Student: What surface does the binder cover? The target is an ArsR family transcriptional regulator from Thermoprotei, possibly just one domain, and the binder is an antibody Fv.

Target: MTSNIKKDFIERVLSSPGRYRVLKYLLINGGGNINKISRELDLSYSLVKKYLEEMISVGIVEEIRLGRTRYFTPVWTDPRLRILKELIDSEREE

Starting design: VH: QVQLQESGPGLVKPSQTLSLTCTVSAYSITNYNYWNWIRQHPGKGLEWIGYIFYTGSTDYNPSLKSRVTISRDTSKNQFSLKLSSVTAADTAVYYCARRYGSVYFSSWGQGTTLTVSS VL: DIQMTQSPSSLSASVGDRVTITCRASQNINYNLAWYQQKPGKVPKPLIYSADRLASGVPSRFSGSGSGTDFTLTISSLQPEDVATYFCHQNFIGQHTFGAGTKLELK

The two are predicted to dock like this:
Amino acid sequence: MTSNIKKDFIERVLSSPGRYRVLKYLLINGGGNINKISRELDLSYSLVKKYLEEMISVGIVEEIRLGRTRYFTPVWTDPRLRILKELIDSEREE
Amino acid sequence: QVQLQESGPGLVKPSQTLSLTCTVSAYSITNYNYWNWIRQHPGKGLEWIGYIFYTGSTDYNPSLKSRVTISRDTSKNQFSLKLSSVTAADTAVYYCARRYGSVYFSSWGQGTTLTVSS
Amino acid sequence: DIQMTQSPSSLSASVGDRVTITCRASQNINYNLAWYQQKPGKVPKPLIYSADRLASGVPSRFSGSGSGTDFTLTISSLQPEDVATYFCHQNFIGQHTFGAGTKLELK
Repeated sequence: MTSNIKKDFIERVLSSPGRYRVLKYLLINGGGNINKISRELDLSYSLVKKYLEEMISVGIVEEIRLGRTRYFTPVWTDPRLRILKELIDSEREE
Repeated sequence: QVQLQESGPGLVKPSQTLSLTCTVSAYSITNYNYWNWIRQHPGKGLEWIGYIFYTGSTDYNPSLKSRVTISRDTSKNQFSLKLSSVTAADTAVYYCARRYGSVYFSSWGQGTTLTVSS
Repeated sequence: DIQMTQSPSSLSASVGDRVTITCRASQNINYNLAWYQQKPGKVPKPLIYSADRLASGVPSRFSGSGSGTDFTLTISSLQPEDVATYFCHQNFIGQHTFGAGTKLELK
């Protein structure tokens, strides 16, 4: 039995304000760690962790280390992420 | 068009606390944005100091974190920088700047010069 | 900390010359890099974002290239109004670091 989560990524993110806010945060900041994302977005640590793990499982987010700290960054080789970032940038307020 | 304007004393004595305010016009600081302080030392490059996010959350340059506080007054549409225990090394032009959905600072204030007298 | 090494620190070029300025990041920052122009007495102005995208209102003679650690700003044909100091800026994982700048002068 095959999960369709990977095939439905755009629909899943766009229909979920929490997931969209986390992904947007990563795209405009180049990445982040769970504690900082949780604090800045006012989302629980467990919820942010869940969303990041989902995004890792579909291959749009990866975990990296900078020194002792674990960070999560968009997989920039995925062309959908660069397109989505451009769309977000076009939504600037007047 | 959004406009940012720095204000502050211009001259501060060593060991005192610098206090600068950025007044934002034509855009609410409670709308989605990162509200930043950046400084430029004489004849040198730019250094990011920190930001206050539209939610009130802050983050700071690790090299300055122990001396920096950024806060806001939403009723006046202002955000402020306090930098404690200043030395001559803190002499610079201080800018406020905003960042929305890109990796660059799209709108800048005119800058205000701070001199720390030795 | 992510260091940005910018080169050259200064250069002189003639009107019409192709000018190339580089930045190197101390680690992979993907394409999280911007370029700024600062004219004497003025605030910095964005030129390039996301390594290779032209900011609004910037002449097409400016271009950016690179990803990962090595980035280039190119002016295809230098104009007199391009005399300025140029900075790169990285925003990888919420950190902000600027290159030391390149002062561009006319010969």

Tutor: It covers helical patches around Asn29, Glu40 and Glu86, a glycine-rich loop, neighbouring strands and the acidic tail. Numbering is sequential along each chain; binder residues carry VH or VL, and unmarked ones are the target's. All structures and outcomes here are computed, not measured, and real binding may differ.

Student: What does VH Ser57Gln + VH Asp59Tyr + VL Asn91Tyr do?

Tutor: It is predicted to impair binding relative to the start, our incumbent. In CDR-H2, VH Ser57's hydrogen bond to Arg39 and VH Asp59's salt bridge to Lys36 give way to packing alone. In CDR-L3, VL Asn91's bond to the Ile28 backbone disappears. Any of these polar losses could be responsible.

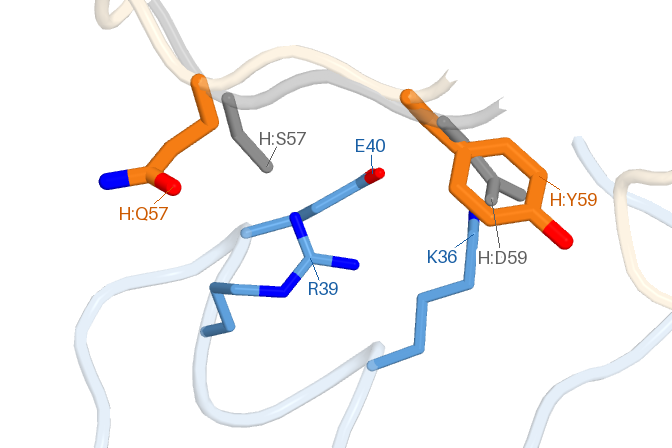
VH Ser57Gln + VH Asp59Tyr beside Lys36, Arg39 and Glu40, with old side chains gray, new ones orange and target residues blue. These views use one predicted model apiece and draw its polar contacts as dashes; only those that persist from model to model count as bonds in the text.

Student: And VH Ser57His alone?

Tutor: It ranks about level. Histidine hydrogen-bonds to the Arg39 backbone and Asp42 and still rests against Glu40, apparently a fair exchange for serine.

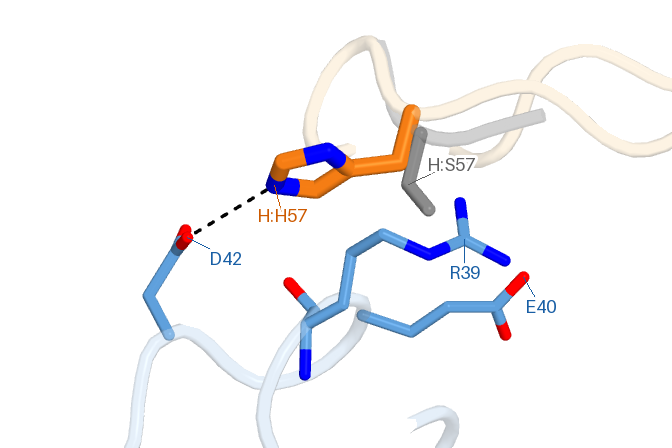
VH Ser57His with Arg39, Glu40 and Asp42.

Student: What about VH Tyr27Trp, in CDR-H1?

Tutor: Predicted binding hardly changes. Tyrosine's hydrogen bond to Glu93 is traded for the larger ring's contact with Glu94.

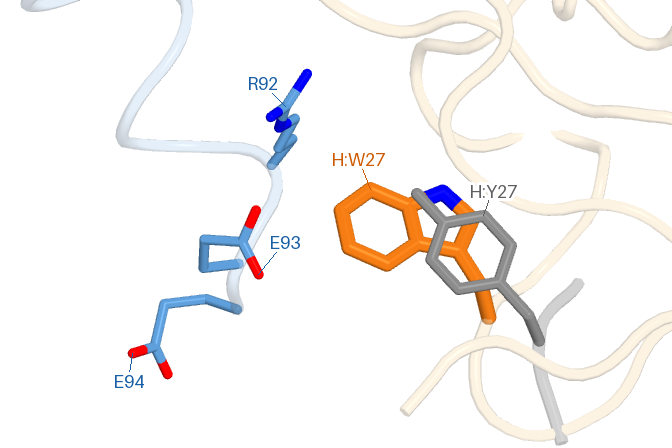
VH Tyr27Trp near Arg92, Glu93 and Glu94.

Student: How does VH Gly101Asn, in CDR-H3, fare?

Tutor: It is predicted to improve binding and becomes the incumbent. Glycine only grazes Ile28 and Asp89, whereas asparagine lies against Ile88 and hydrogen-bonds to its backbone, Lys24 and Glu91. An amide both donates and accepts hydrogen bonds, which probably suits this mixed-charge patch. Neighbours shift too: VH Arg98 pairs with Glu93, while VH Ser102 loses its backbone bond to Asp89.

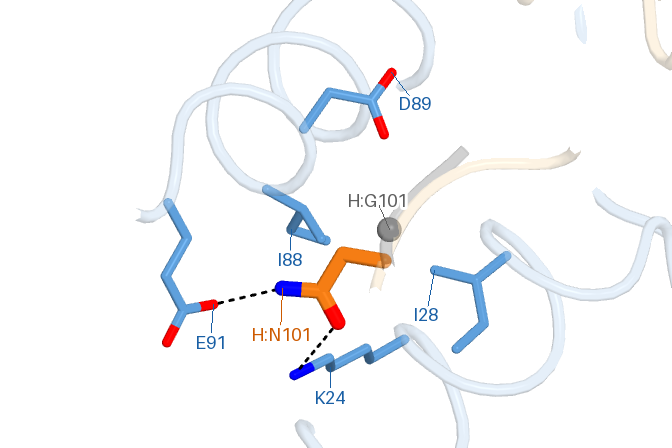
VH Gly101Asn among Lys24, Ile28, Ile88, Asp89 and Glu91.

Student: What about VL Gly94Asn, in CDR-L3?

Tutor: The ranking is essentially unchanged, so it is not carried forward here. The backbone bond to Asn29 persists, and the new side chain leans on that residue without evident benefit.

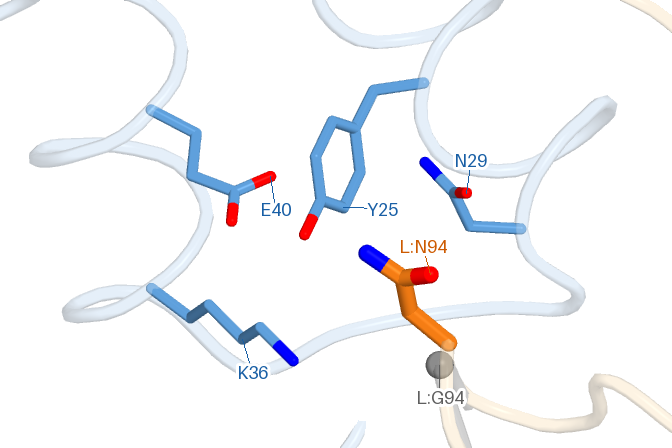
VL Gly94Asn with Tyr25, Asn29, Lys36 and Glu40.

Student: And VH Tyr34Asn, in CDR-H1?

Tutor: This mutant is expected to reduce affinity. Tyrosine hydrogen-bonds to Asn29 and Glu40, linking separate helical patches. Asparagine is also polar but only brushes Asn29, so reach seems to matter.

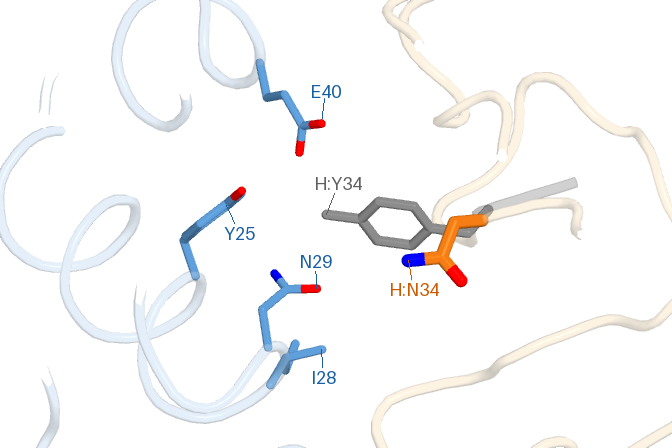
VH Tyr34Asn with Tyr25, Ile28, Asn29 and Glu40.

Student: What happens with VH Ser57Val + VH Tyr100Gly + VL Ile93Leu?

Tutor: It ranks alongside the incumbent. Valine replaces the Arg39 hydrogen bond with packing, and glycine gives up most of the ring's contact with Glu93. Leucine, like isoleucine, keeps the backbone bond to Asn29 and sits against Gly31 and Tyr71. Either the losses are cheap or something offsets them.

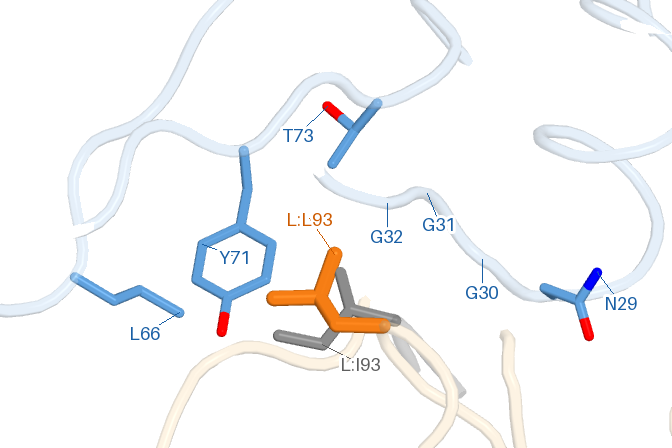
VL Ile93Leu near Asn29, Gly31, Leu66 and Tyr71.

Student: And VH Tyr34Leu + VH Tyr51Met + VL Phe92Arg?

Tutor: It ranks far lower, and the model cannot place it reliably on the target. In the incumbent, VH Tyr34 bonds to Asn29 and Glu40, VH Tyr51 bonds to Lys36 and Glu40, and VL Phe92 lies on Gly30, Ile64 and Thr73. Removing hydroxyls while putting charge on a largely nonpolar patch plausibly explains this, but the effects cannot be separated.

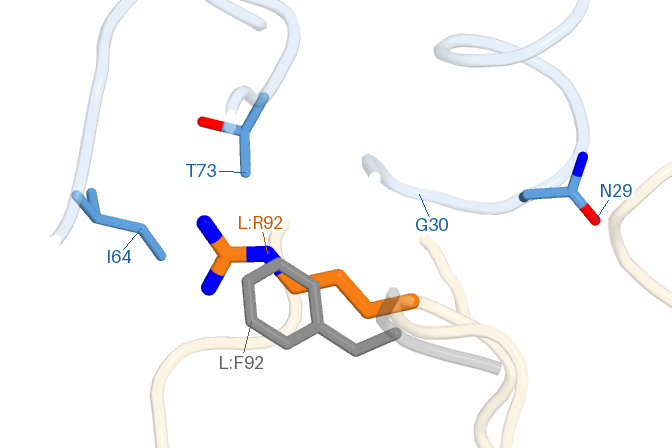
VL Phe92Arg, laid onto the earlier design's pose, with Gly30, Ile64 and Thr73.

Student: What about VH Tyr32Gly + VH Thr58Gly + VL Ile93Leu?

Tutor: Expected affinity stays about the same. VH Tyr32's contact with Ile28 and VH Thr58's backbone bond to Arg39 go, while VL Leu93 keeps isoleucine's contacts and adds a backbone bond to Gly30, which may compensate.

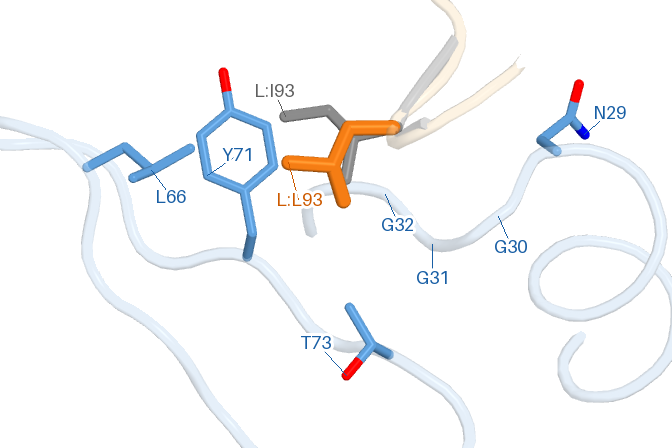
VL Ile93Leu with Asn29, Gly30, Gly31 and Tyr71.

Student: How does VL Tyr31Gln, in CDR-L1, compare?

Tutor: It ranks much the same. A ring resting on Trp76 and Arg82 becomes an amide hydrogen-bonded to Arg82, and either seems acceptable.

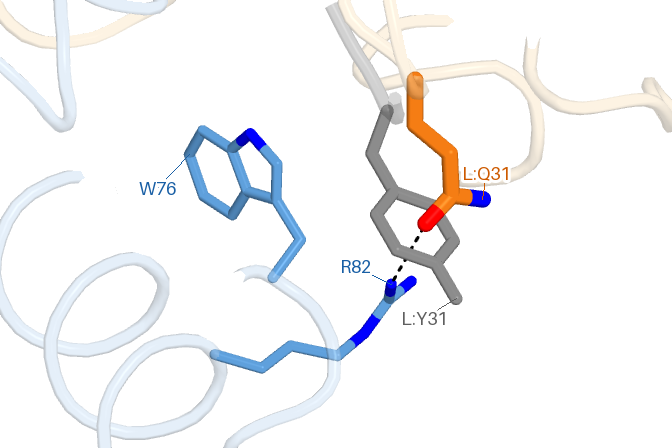
VL Tyr31Gln with Trp76 and Arg82.

Student: And VH Tyr34Leu + VL Arg53Phe + VL Ile93Leu?

Tutor: The combination is predicted to impair binding. VH Leu34 cannot make tyrosine's bonds to Asn29 and Glu40. In CDR-L2, phenylalanine touches Arg82 and Glu86 but forfeits the Glu86 salt bridge, and VL Leu93 loses the backbone bond to Asn29. VH position 34 is a suspect, since changing it alone also ranks lower.

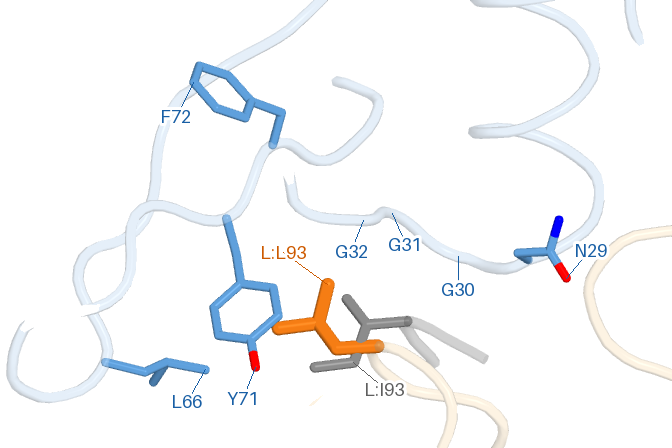
VL Ile93Leu beside Asn29, Gly31 and Tyr71.

Student: What does VH Tyr27Arg + VH Phe53Leu + VH Tyr100Met do?

Tutor: Predicted binding holds steady. Arginine swaps contact with Glu94 for a salt bridge to Glu93, while leucine and methionine take over the rings' packing on Glu40 and Glu93 respectively. Aromatic side chains seem optional at these positions.

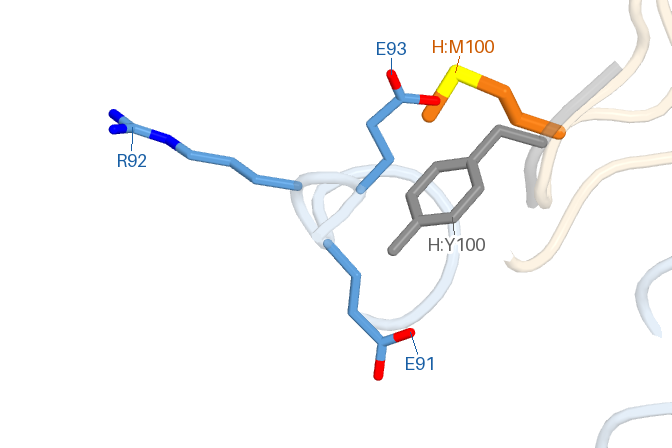
VH Tyr100Met with Glu91, Arg92 and Glu93.

Student: And VH Tyr27Phe?

Tutor: It ranks about even. The ring lies against Glu93 as well as Glu94, and the hydroxyl appears dispensable.

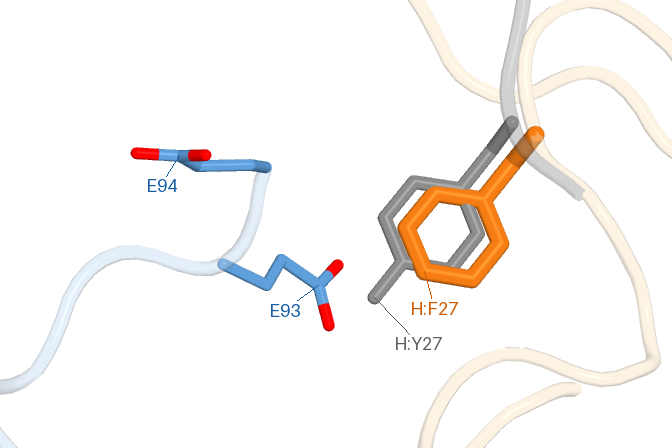
VH Tyr27Phe with Glu93 and Glu94.

Student: What about VH Tyr27His?

Tutor: No real change in affinity is expected, although the smaller ring only skims Glu94. This position's contact with the tail probably contributes little.

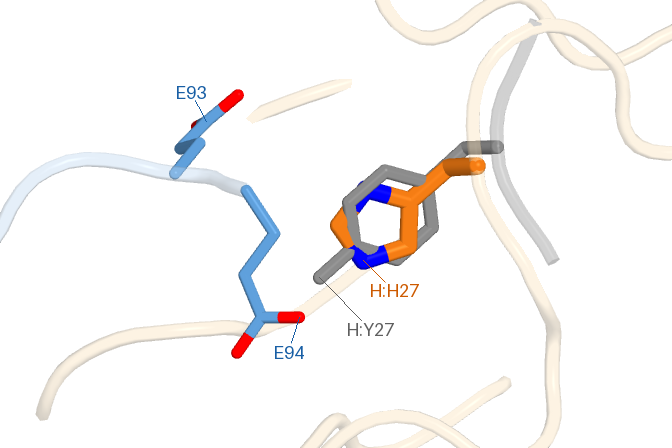
VH Tyr27His with Glu93 and Glu94.

Student: How does VH Arg98Ala + VL Ile93Leu + VL Gly94Asn fare?

Tutor: It is expected to enhance affinity, and all three edits enter the incumbent. Alanine, in CDR-H3, abandons the Glu93 salt bridge, and leucine preserves isoleucine's contacts. VL Asn94 keeps the backbone bond to Asn29, packs against it and hydrogen-bonds to Tyr25. VH Tyr100 settles onto Glu91 and Arg92, while VH Asn101 loses its Lys24 and Glu91 bonds. VL Gly94Asn alone is neutral and the others are never isolated, so no single edit earns the credit.

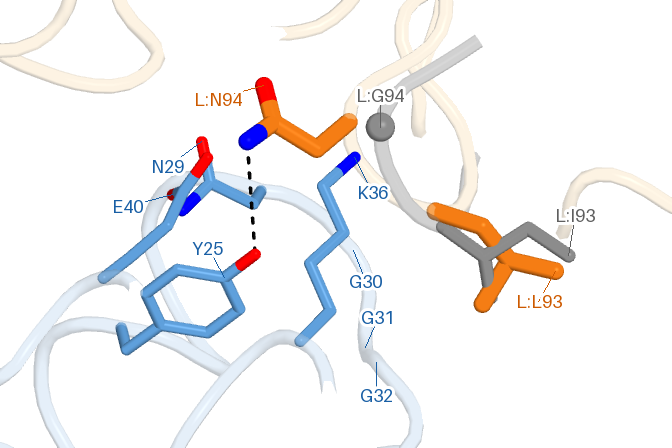
VL Ile93Leu + VL Gly94Asn with Tyr25, Asn29, Gly31 and Glu40.

Student: And VH Tyr100Lys + VH Val103Arg + VL Asn94Ile?

Tutor: This mutant ranks far lower. Lysine leaves Glu91 and Arg92 for a salt bridge to Glu93, and arginine merely touches Asp89, as valine does. Isoleucine loses both the Tyr25 bond and the Asn29 backbone bond that glycine and asparagine maintain. Its branched side chain may fit poorly, though the added charges could also be responsible.

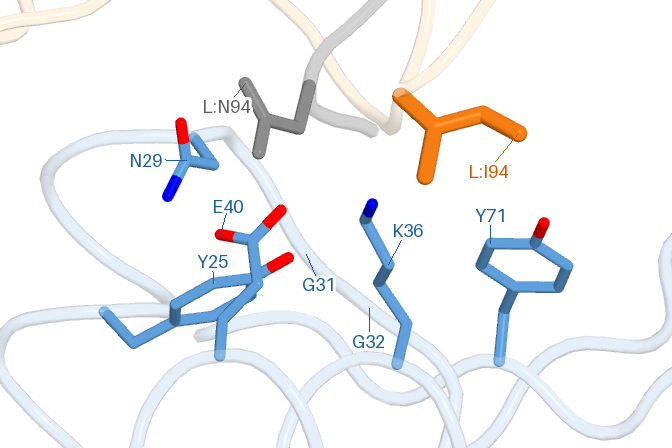
VL Asn94Ile near Tyr25, Asn29, Gly31 and Gly32.

Student: What about VH Tyr104Leu, in CDR-H3?

Tutor: It is predicted to improve binding and becomes the incumbent. Neither the old nor the new side chain holds a stable target contact here. Framework residue VL Tyr49 regains contact with Asp89, but the contacts don't really explain the gain.

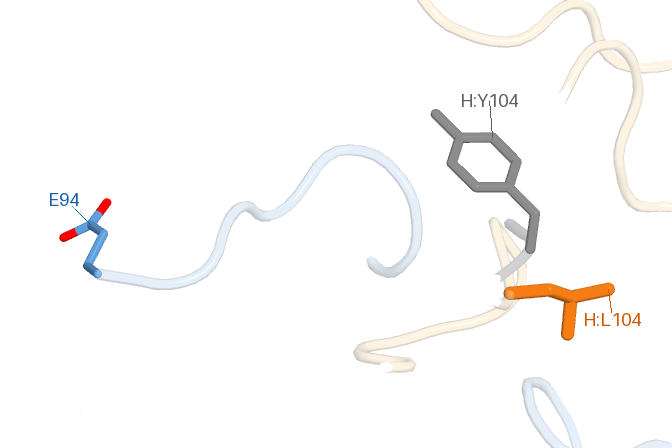
VH Tyr104Leu with Glu94.

Student: Which design ranks highest overall?

Tutor: This one, carrying VH Arg98Ala + VH Gly101Asn + VH Tyr104Leu + VL Ile93Leu + VL Gly94Asn. It ranks far above the start, with a confidently predicted interface.

Final design: VH: QVQLQESGPGLVKPSQTLSLTCTVSAYSITNYNYWNWIRQHPGKGLEWIGYIFYTGSTDYNPSLKSRVTISRDTSKNQFSLKLSSVTAADTAVYYCAARYNSVLFSSWGQGTTLTVSS VL: DIQMTQSPSSLSASVGDRVTITCRASQNINYNLAWYQQKPGKVPKPLIYSADRLASGVPSRFSGSGSGTDFTLTISSLQPEDVATYFCHQNFLNQHTFGAGTKLELK

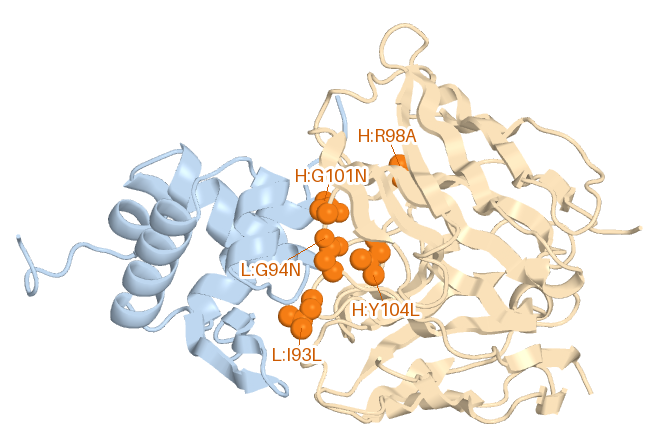
The final complex, with the target pale blue, the binder pale orange and side chains that differ from the start as orange spheres.

Student: So what does this target want from a binder?

Tutor: The predictions favor hydrogen bonds centred on Asn29 and Glu40. Keep tyrosine's reach at VH 34, and a CDR-L3 backbone that pairs with Asn29, with a branched hydrophobe at VL 93 and asparagine or glycine at VL 94. At VH 101 they favor asparagine, which bonds to the backbone around Ile88 to Glu91. The final design also has alanine at VH 98 and leucine at VH 104, for unclear reasons.

On weaker evidence, because they change only in combinations, retain VH Tyr51 at Glu40, VL Phe92 on the strands, VL Asn91 at the Ile28 backbone, and the salt bridges from VH Asp59 to Lys36 and VL Arg53 to Glu86. VH 27, VH 57 and VL 31 look tolerant. Avoid trading the central hydrogen bonds for bulk, or counting on positive charge aimed at the acidic tail: no mutant that adds it ranks higher.